# Fitting an antibody to the charged surface of YtxJ

How does an antibody grip a surface where charged side chains, exposed backbone and hydrophobic groups lie side by side? Each polar group taken out of water needs a new partner, while the hydrophobic groups need close packing. That was the problem posed by this site on YtxJ, a bacillithiol system redox-active protein from Bacillales.

Target sequence: MKGYEEVTSVNQWKDILEESKKQQVLLLKHSTTCPVSAHAYREFTSFDSPIKTYLVKVIESRAVSNEIGNDLAIRHESPQVFLITNGNAIWSASHWKITKKEMEKAVESI

Starting antibody Fv: VH: QVQLVQSGAEVKKPGASVKVSCKGSGYTFIDYATHWVRQAPGQRLEWIGEIIPHDGFIKYNQKFKGRVTLTVDISASTAYMELSSLRSEDTAVYYCARMEAYSGEVPGMDIWGQGTLVTVSS VL: DVVMTQSPLSLPVTPGEPASISCRSSQSLQINPGKDKLNWYLQKPGQSPQLLIYGASNRFSGVPDRFSGSGSGTDFTLKISRVEAEDVGVYYCMQNLYTPPTFGQGTKVEIK

Backbone model:
């Protein structure tokens, strides 16, 4: 059911950035204490992703969450999902806009 | 009535610190990020940083790294910005503003405080 | 940092006439098609900034429909279909996609 790997270290994140040069990856920034993020998580886990899929817990793994924001240069939002290729976000959604349907569209249209 | 009320004007000497408060009312404080923006005389608006109470996120503009500290007191619905090692070029009006942190329906600073003039002079 | 460039910087207008303000960003503000993270603010004389437009083209609640935003990617425009005396002030565009969020220089609109 869970089709994602949790990211808990900056080294894991840096490896994911390098992997994004070879294939696209999907990454969710998740807040375990936020009702909006709980809804986004449900949508995220219901999506049968055809690409490598990752999750970071923004409170428990703050250093990783901050490094993602630094490397992508995109303003932090929570919840927030990225489609990443070549070290860049090429699609993003936040809050109530994180839906299975929108993620399917984003992955398919690439 | 949704509003943000800031502390009063401050006059400081170079090297001092200033702490500006921003009290929110009429809304659920933890649902909103508080942003801080300043405007020096005749200059454009400049973003200082943001703080999100519910997730603990804080981000500073690198221009101010090491000199700015953002905090919140959730029980008092009040955000604070402290700027240290003041210089004359820090003379500006300092604004707080809120932005939705949960829903993201309006990704903009929709309510602003009245501004706090900080004057740094020798 | 993303550089936001406004044109013109000063815009004297005759009441009742249209006004147009250009804003250009040094990087695309569009990750998703049609979802540009560009806001417009008005700072009336002696007041705090107020939100006019978000997402390049969405009017904030209570903003008169004579204000409209358009554009995508790196080029954006704010239009006022018929300028009124209450519209005087400095207009700023702001990008809200990249950290730090950045503002344009401002466009001062004033009555001739």
């Amino acid at each position: 059911m869970k089709g994602y790997e949790e990211v808990t270290s900056v080294n894991q994140w840096k490896d994911i950035l390098e992997e994004s040069k070879k294939q696209q990856v999907l990454l969710l920034k998740h807040s375990t204490t936020c009702p909006v993020s709980a809804h986004a998580y449900r949508e995220f886990t219901s999506f049968d992703s055809p690409i490598k899929t990752y999750l970071v817990k923004v409170i428990e793994s703050r250093a990783v969450s901050n490094e993602i924001g630094n490397d992508l240069a995109i303003r932090h939002e929570s919840p927030q999902v990225f489609l990443i290729t070549n070290g860049n976000a090429i699609w993003s959604a936040s809050h109530w806009k994180i839906t299975k349907k929108e993620m399917e569209k984003a992955v398919e249209s690439i | 009535q949704v509003q943000l009320v800031q502390s009063g004007a401050e006059v400081k000497k170079p090297g001092a610190s200033v702490k500006v408060s921003c009290k929110g009312s009429g809304y659920t404080f933890i649902d909103y990020a508080t942003h801080w923006v300043r405007q020096a005389p005749g200059q454009r608006l400049e973003w200082i940083g943001e703080i999100i109470p519910h997730d603990g996120f804080i981000k500073y503009n690198q221009k101010f790294k090491g000199r700015v500290t953002l905090t919140v007191d959730i029980s008092a619905s009040t955000a604070y910005m402290e700027l240290s090692s003041l210089r004359s070029e820090d003379t500006a009006v300092y604004y707080c503003a809120r932005m939705e942190a949960y829903s993201g329906e309006v990704p903009g600073m929709d309510i602003w405080g009245q501004g706090t003039l900080v004057t740094v002079s020798s | 940092d993303v550089v936001m460039t406004q044109s013109p910087l000063s815009l004297p207008v005759t009441p009742g006439e249209p006004a147009s303000i250009s804003c250009r960003s040094s990087q695309s503000l569009q990750i998703n098609p049609g979802k540009d993270k560009l806001n417009w603010y008005l700072q009336k004389p002696g007041q705090s900034p107020q939100l006019l437009i978000y997402g390049a083209s969405n009017r904030f609640s209570g903003v008169p429909d004579r204000f409209s935003g358009s554009g995508s990617g790196t080029d954006f425009t704010l239009k006022i279909s018929r300028v009124e005396a209450e519209d005087v002030g400095v207009y700023y565009c702001m990008q809200n996609l990249y950290t730090p969020p950045t503002f344009g220089q401002g466009t001062k609109v004033e009555i001739k």

Nothing was measured at the bench: all structures and effects on binding were model predictions. Each mutant was made from, and compared with, the best design so far, called the template. Antibody residues are marked VH or VL and numbered sequentially along each chain.

In the starting complex, VH Glu50 and VH Asp55 formed salt bridges with target Arg75 and Arg62, respectively. CDR-L3 ran along target Ala73 to Arg75, and CDR-L1 lay against the strand carrying target Trp91.

## VH Tyr102→Met / VL Asn32→Ser

VH Tyr102, in CDR-H3, rested against target Cys34 and Val36 and made a backbone hydrogen bond with His95. VL Asn32, in CDR-L1, touched target Trp91 and hydrogen-bonded to the backbone of Ser92. Together, the edits were predicted to improve binding, and this mutant became the template.

Both new residues kept the packing but lost the hydrogen bonds, and VL Ile31 left target Ile90. These losses did not explain the gain, and neither edit could be credited alone.

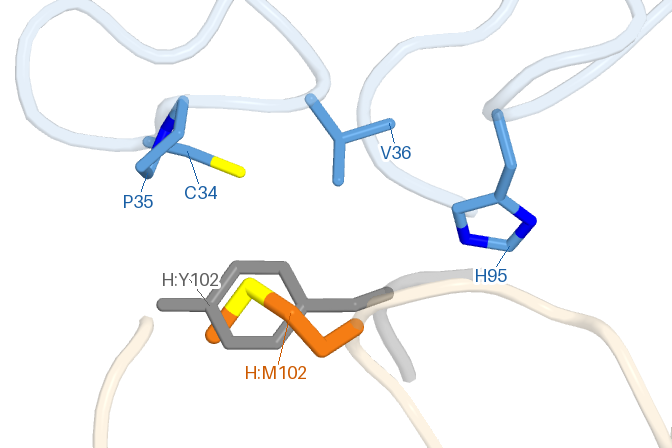
VH Tyr102→Met beside target Cys34, Val36 and His95, with the old side chain gray, the new one orange and target residues blue. In every panel, a dashed line is a polar contact in that particular model; the text follows the consensus of the predictions, so the two can differ.

## VH Ser103→Arg / VL Thr99→Lys

VH Ser103, in CDR-H3, only grazed target His95 and Trp96, while VL Thr99, in CDR-L3, shared a backbone hydrogen bond with target Ala73. Predicted affinity decreased sharply.

The lysine kept that bond, added one to target Asn70 and leaned on Ala73 and Ile74, while the arginine made only glancing contact. Confining long, positive side chains may have cost more than the new contacts repaid.

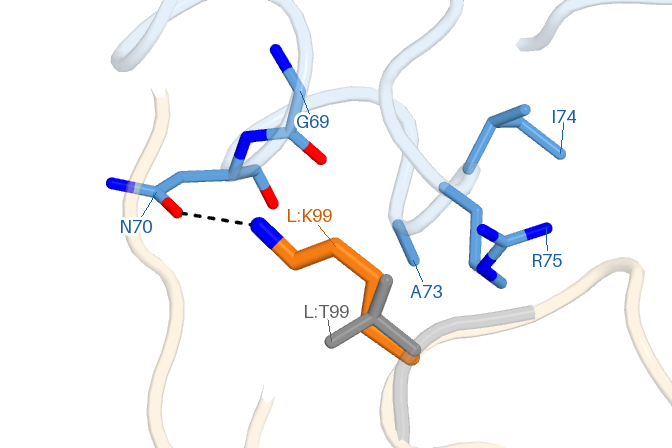
VL Thr99→Lys near target Asn70, Ala73 and Ile74.

## VH Asp55→Arg / VH Gly104→Ala

VH Asp55, in CDR-H2, held target Arg62 through a salt bridge and a backbone hydrogen bond, and also hydrogen-bonded to His76. VH Gly104, in CDR-H3, brushed target His95. The calculation strongly disfavored this pair.

The antibody could no longer be placed reliably. Repulsion between the new arginine and target Arg62 was a plausible cause, although the alanine may have contributed.

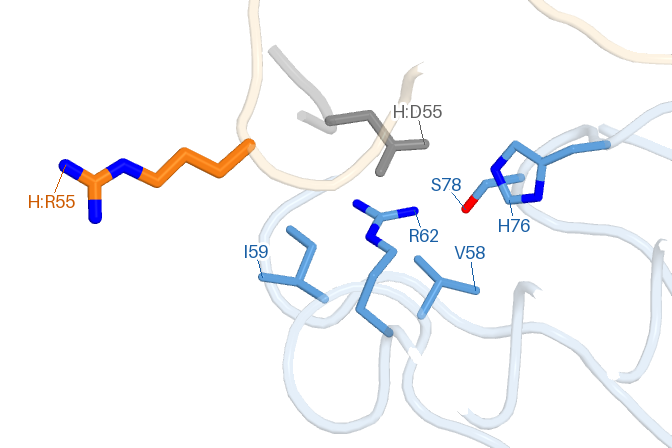
VH Asp55→Arg, laid onto the template's pose, near target Arg62, His76 and Ser78.

## VH Phe57→Pro

The ring of VH Phe57, also in CDR-H2, lay against target His76. Proline brought a large predicted loss.

No dependable model of the complex emerged. Proline removes the aromatic surface and restricts the backbone, so it may have disturbed both the contact and the surrounding loop.

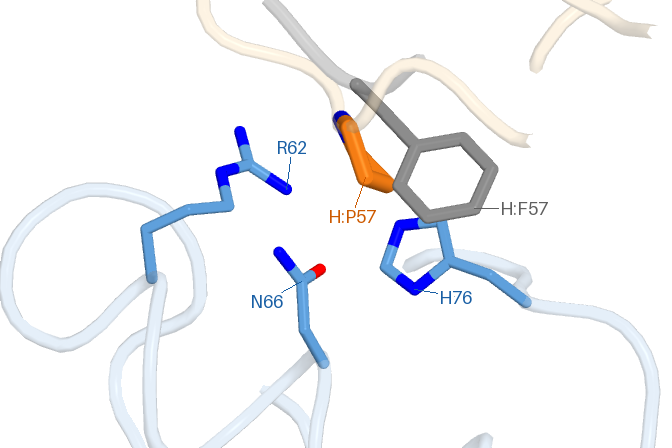
VH Phe57→Pro, overlaid on the template's pose, with target Arg62, Asn66 and His76.

## VL Leu97→Asn

VL Leu97, in CDR-L3, pressed against target Ile74 and paired its backbone with that of Arg75. Asparagine was expected to reduce affinity.

The backbone bond survived, but the packing on target Ile74 disappeared, as did packing elsewhere on Ala73 and Trp91. A polar amide was probably a poor partner for isoleucine, and new hydrogen bonds nearby apparently did not compensate.

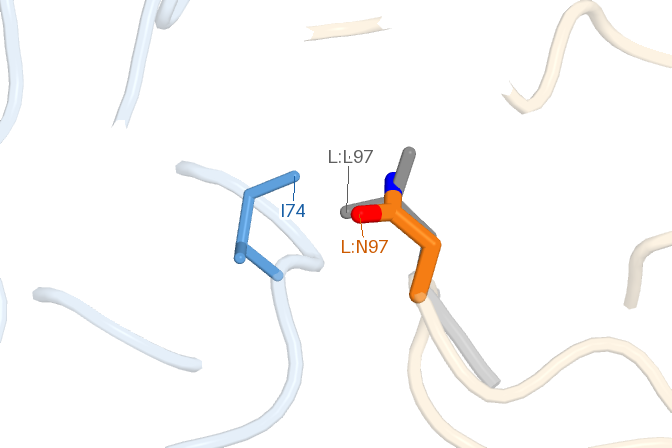
VL Leu97→Asn beside target Ile74.

## VH Phe57→Glu

This edit put an acid in place of the ring that met target His76. It was predicted to impair binding.

Glutamate still touched target His76 and formed a salt bridge with Arg62, but VH Asp55 lost its own bridge to that arginine. The mutant seemed to have given up an aromatic contact merely to move an ion pair.

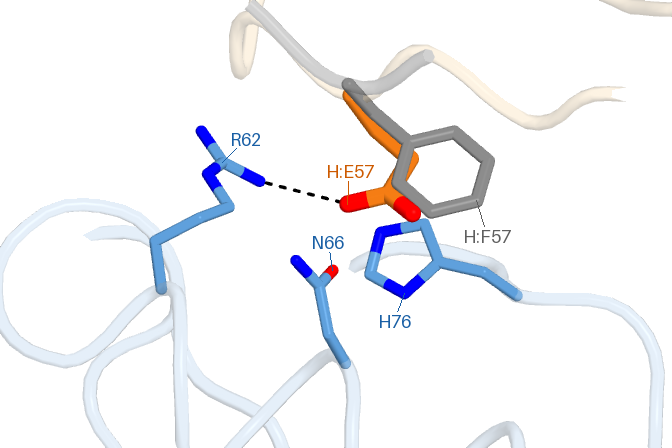
VH Phe57→Glu with target Arg62, Asn66 and His76.

## VH Gly104→His

VH Gly104 had scarcely any contact with target His95. With histidine there, predicted affinity fell steeply.

The new ring only skimmed target His95 and Trp96, while VL Lys35 came close to the like-charged target Lys97. The loop may have depended on glycine's small size or backbone freedom.

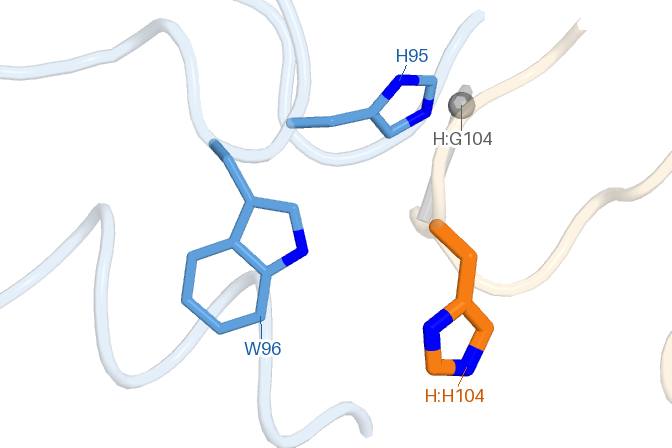
VH Gly104→His near target His95 and Trp96.

## VL Leu97→Tyr

Here an aromatic ring replaced the leucine that covered target Ile74 and bonded to the backbone of Arg75. The mutant was disfavored by the calculation.

Tyrosine preserved both contacts and added a hydrogen bond to target Ser92. However, VL Ile31 lost its packing on target Trp91 and Ser92, and VL Tyr98 left target Ala73, suggesting that the larger ring displaced its neighbors.

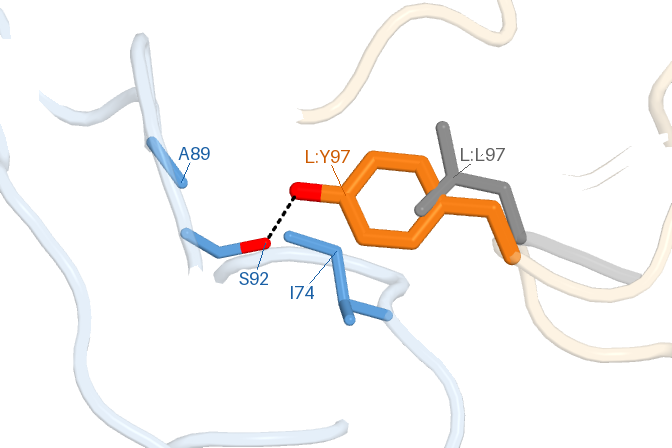
VL Leu97→Tyr among target Ile74, Ala89 and Ser92.

## VH Phe57→Lys / VL Thr99→Val

VH Phe57 supplied packing on target His76, and VL Thr99 a backbone bond to target Ala73. Changing both was expected to reduce affinity greatly.

The binding geometry became too uncertain to read contacts from. Trading the ring for a positive charge near target Arg62 was a likely problem, but its effect could not be separated from the valine's.

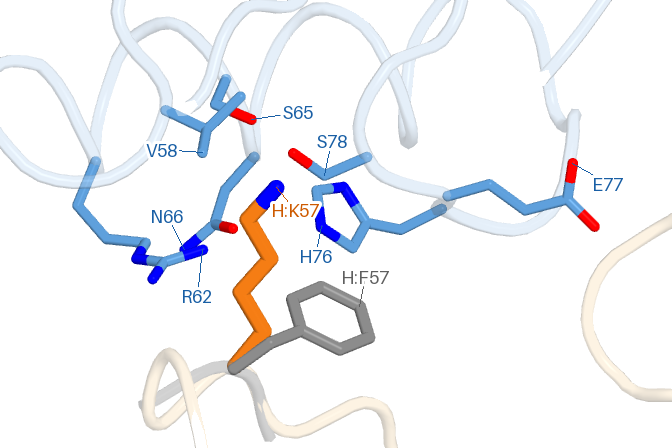
VH Phe57→Lys, placed on the template's pose, near target Arg62, Asn66 and His76.

## VH His35→Tyr / VH Ala101→Asp

VH His35, in CDR-H1, just reached target Arg75, and VH Ala101, in CDR-H3, lightly touched target Ser78 and His95. The result was a large predicted loss.

The tyrosine packed against and hydrogen-bonded to target Arg75, and the aspartate bonded to target His95. Meanwhile, VL Asn96 lost its hydrogen bond and packing with that arginine. The tyrosine may have evicted a better partner, though either edit could have been responsible.

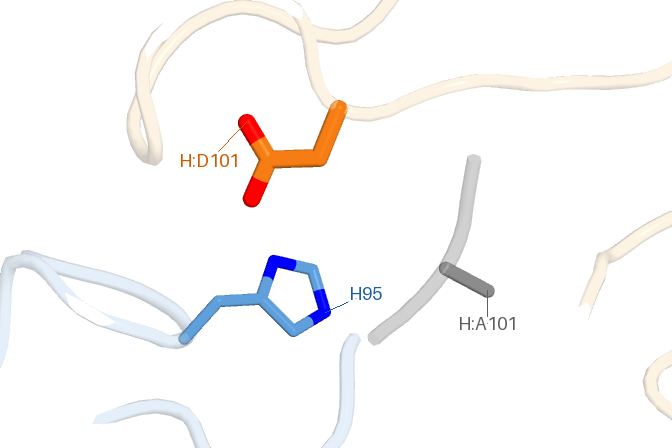
VH Ala101→Asp beside target His95, with the template laid onto the mutant's pose.

## VL Ser32→Thr

VL Ser32 sat against target Trp91. Adding a methyl group left predicted affinity about the same, and the template stayed.

Threonine exchanged that packing for a hydrogen bond to the backbone of target Ser92, perhaps an even trade.

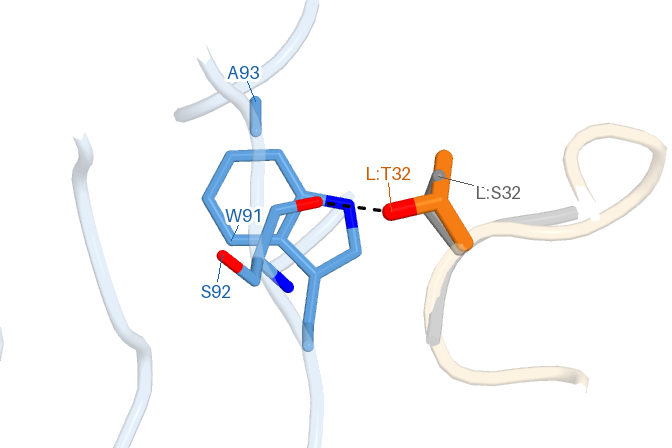
VL Ser32→Thr alongside target Trp91, Ser92 and Ala93.

## VH Phe57→Asp

The shorter acid now replaced the ring on target His76. Predicted affinity decreased.

Like glutamate, aspartate touched target His76 and took the Arg62 salt bridge away from VH Asp55. VH Lys59 also switched its hydrogen bond from target Asn70 to Asn66. Every mutant lacking this phenylalanine had fared worse, consistent with a preference for its ring.

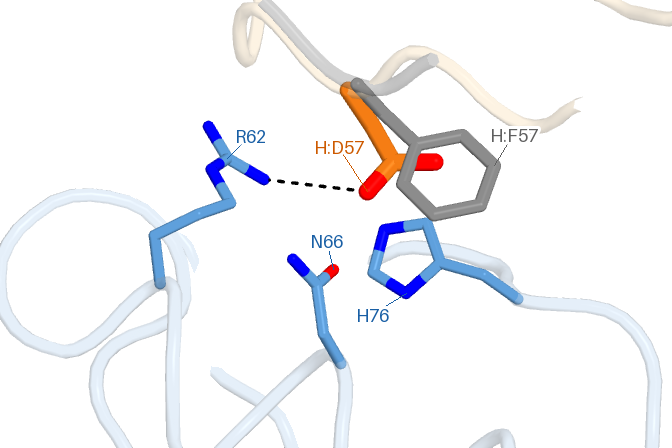
VH Phe57→Asp with target Arg62, Asn66 and His76.

## VH Ile52→Thr / VH Gly104→Leu

VH Ile52, in CDR-H2, made marginal contact with target His76, as VH Gly104 did with target His95. The pair was predicted to impair binding.

Leucine settled against target His95, threonine found no lasting partner, and VH Asp55 lost its salt bridge. This again fit a preference for glycine, although the edits were not separated.

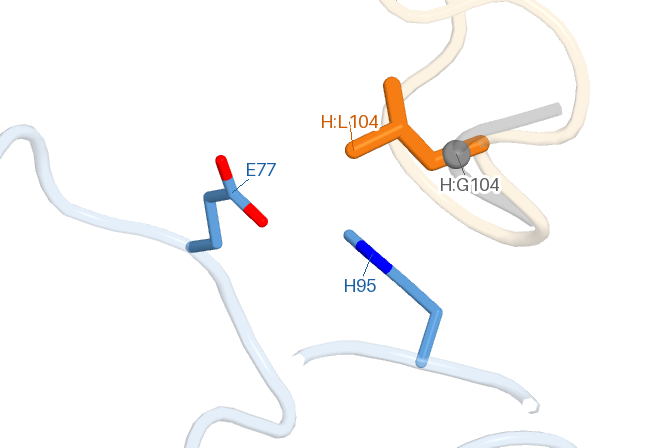
VH Gly104→Leu near target Glu77 and His95.

## VL Thr99→Ser

VL Thr99 held target Ala73 backbone to backbone. Removing its methyl group was expected to enhance affinity, and this mutant became the template.

Serine made the same bond, so the contacts offered no explanation. A smaller side chain may simply have fit more easily.

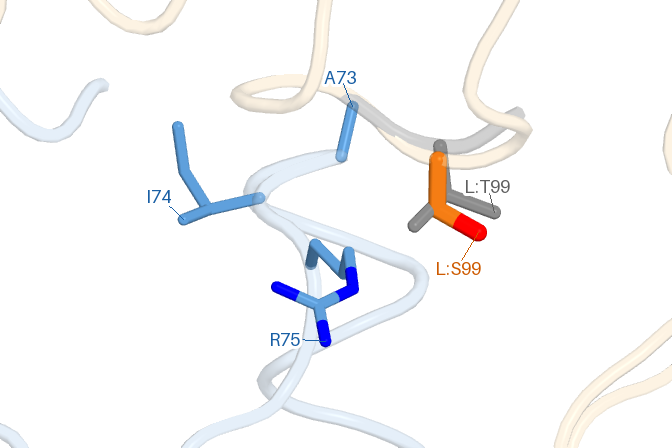
VL Thr99→Ser beside target Ala73, Ile74 and Arg75.

## VH Ala101→Thr

VH Ala101 lay at the fringe of target Ser78 and His95. Threonine was roughly neutral in the calculation and was not carried forward.

It gained a backbone hydrogen bond with target His95, which may only have repaid the cost of displacing water.

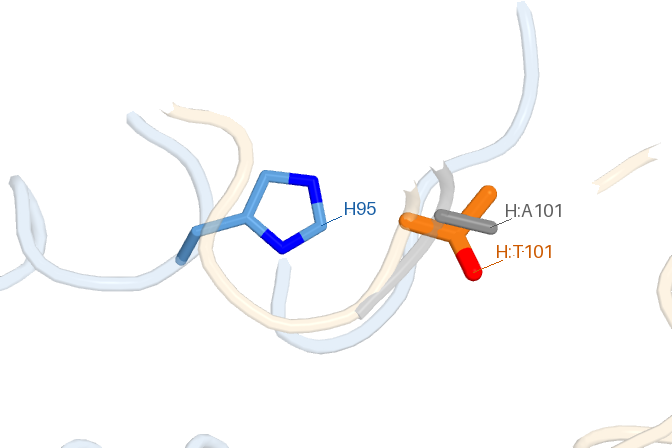
VH Ala101→Thr next to target His95.

## VL Lys35→Asp

VL Lys35, in CDR-L1, made faint contact with target Lys97. Reversing its charge gave a predicted gain, and the edit was kept.

Aspartate formed a salt bridge with target Lys97, probably turning repulsion into attraction. The gain came even though VL Lys37 lost its bridge to target Glu77 and now sat near the positive charge of target Lys97.

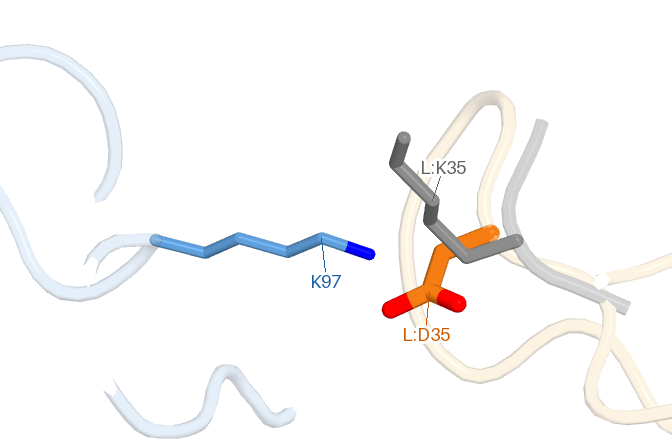
VL Lys35→Asp beside target Lys97.

## VH Tyr102→Met / VL Asn32→Ser / VL Lys35→Asp / VL Thr99→Ser

The best design of the series combined these edits and was predicted to bind far better than the start.

Final sequence: VH: QVQLVQSGAEVKKPGASVKVSCKGSGYTFIDYATHWVRQAPGQRLEWIGEIIPHDGFIKYNQKFKGRVTLTVDISASTAYMELSSLRSEDTAVYYCARMEAMSGEVPGMDIWGQGTLVTVSS VL: DVVMTQSPLSLPVTPGEPASISCRSSQSLQISPGDDKLNWYLQKPGQSPQLLIYGASNRFSGVPDRFSGSGSGTDFTLKISRVEAEDVGVYYCMQNLYSPPTFGQGTKVEIK

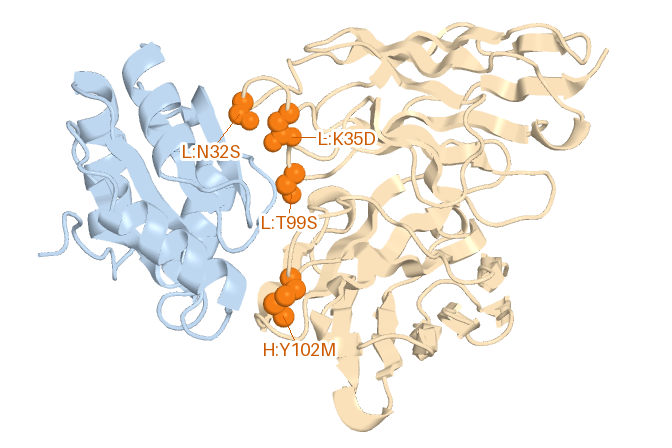
The whole final complex, with the target pale blue, the antibody pale orange and side chains that differ from the start as orange spheres.

So what did this target want? The predictions favored an acid for each of its key positive charges: VH Glu50 for target Arg75, VH Asp55 for target Arg62 and VL Asp35 for target Lys97. They favored an aromatic ring at VH Phe57 against target His76, and a medium-sized aliphatic chain at VL Leu97 against target Ile74. VL Ile31 and VL Ser32 covered target Trp91, VL Asn96 held target Arg75, and VL Tyr98 lay over target Ala73 and Ile74. Small residues were preferred at VL Ser99 and VH Gly104.

The predictions argued against crowding those small positions, adding positive charge near target Arg62, or competing for an arginine that already had a partner. New hydrogen bonds and salt bridges were worth judging by the contacts they displaced as well as by those they made.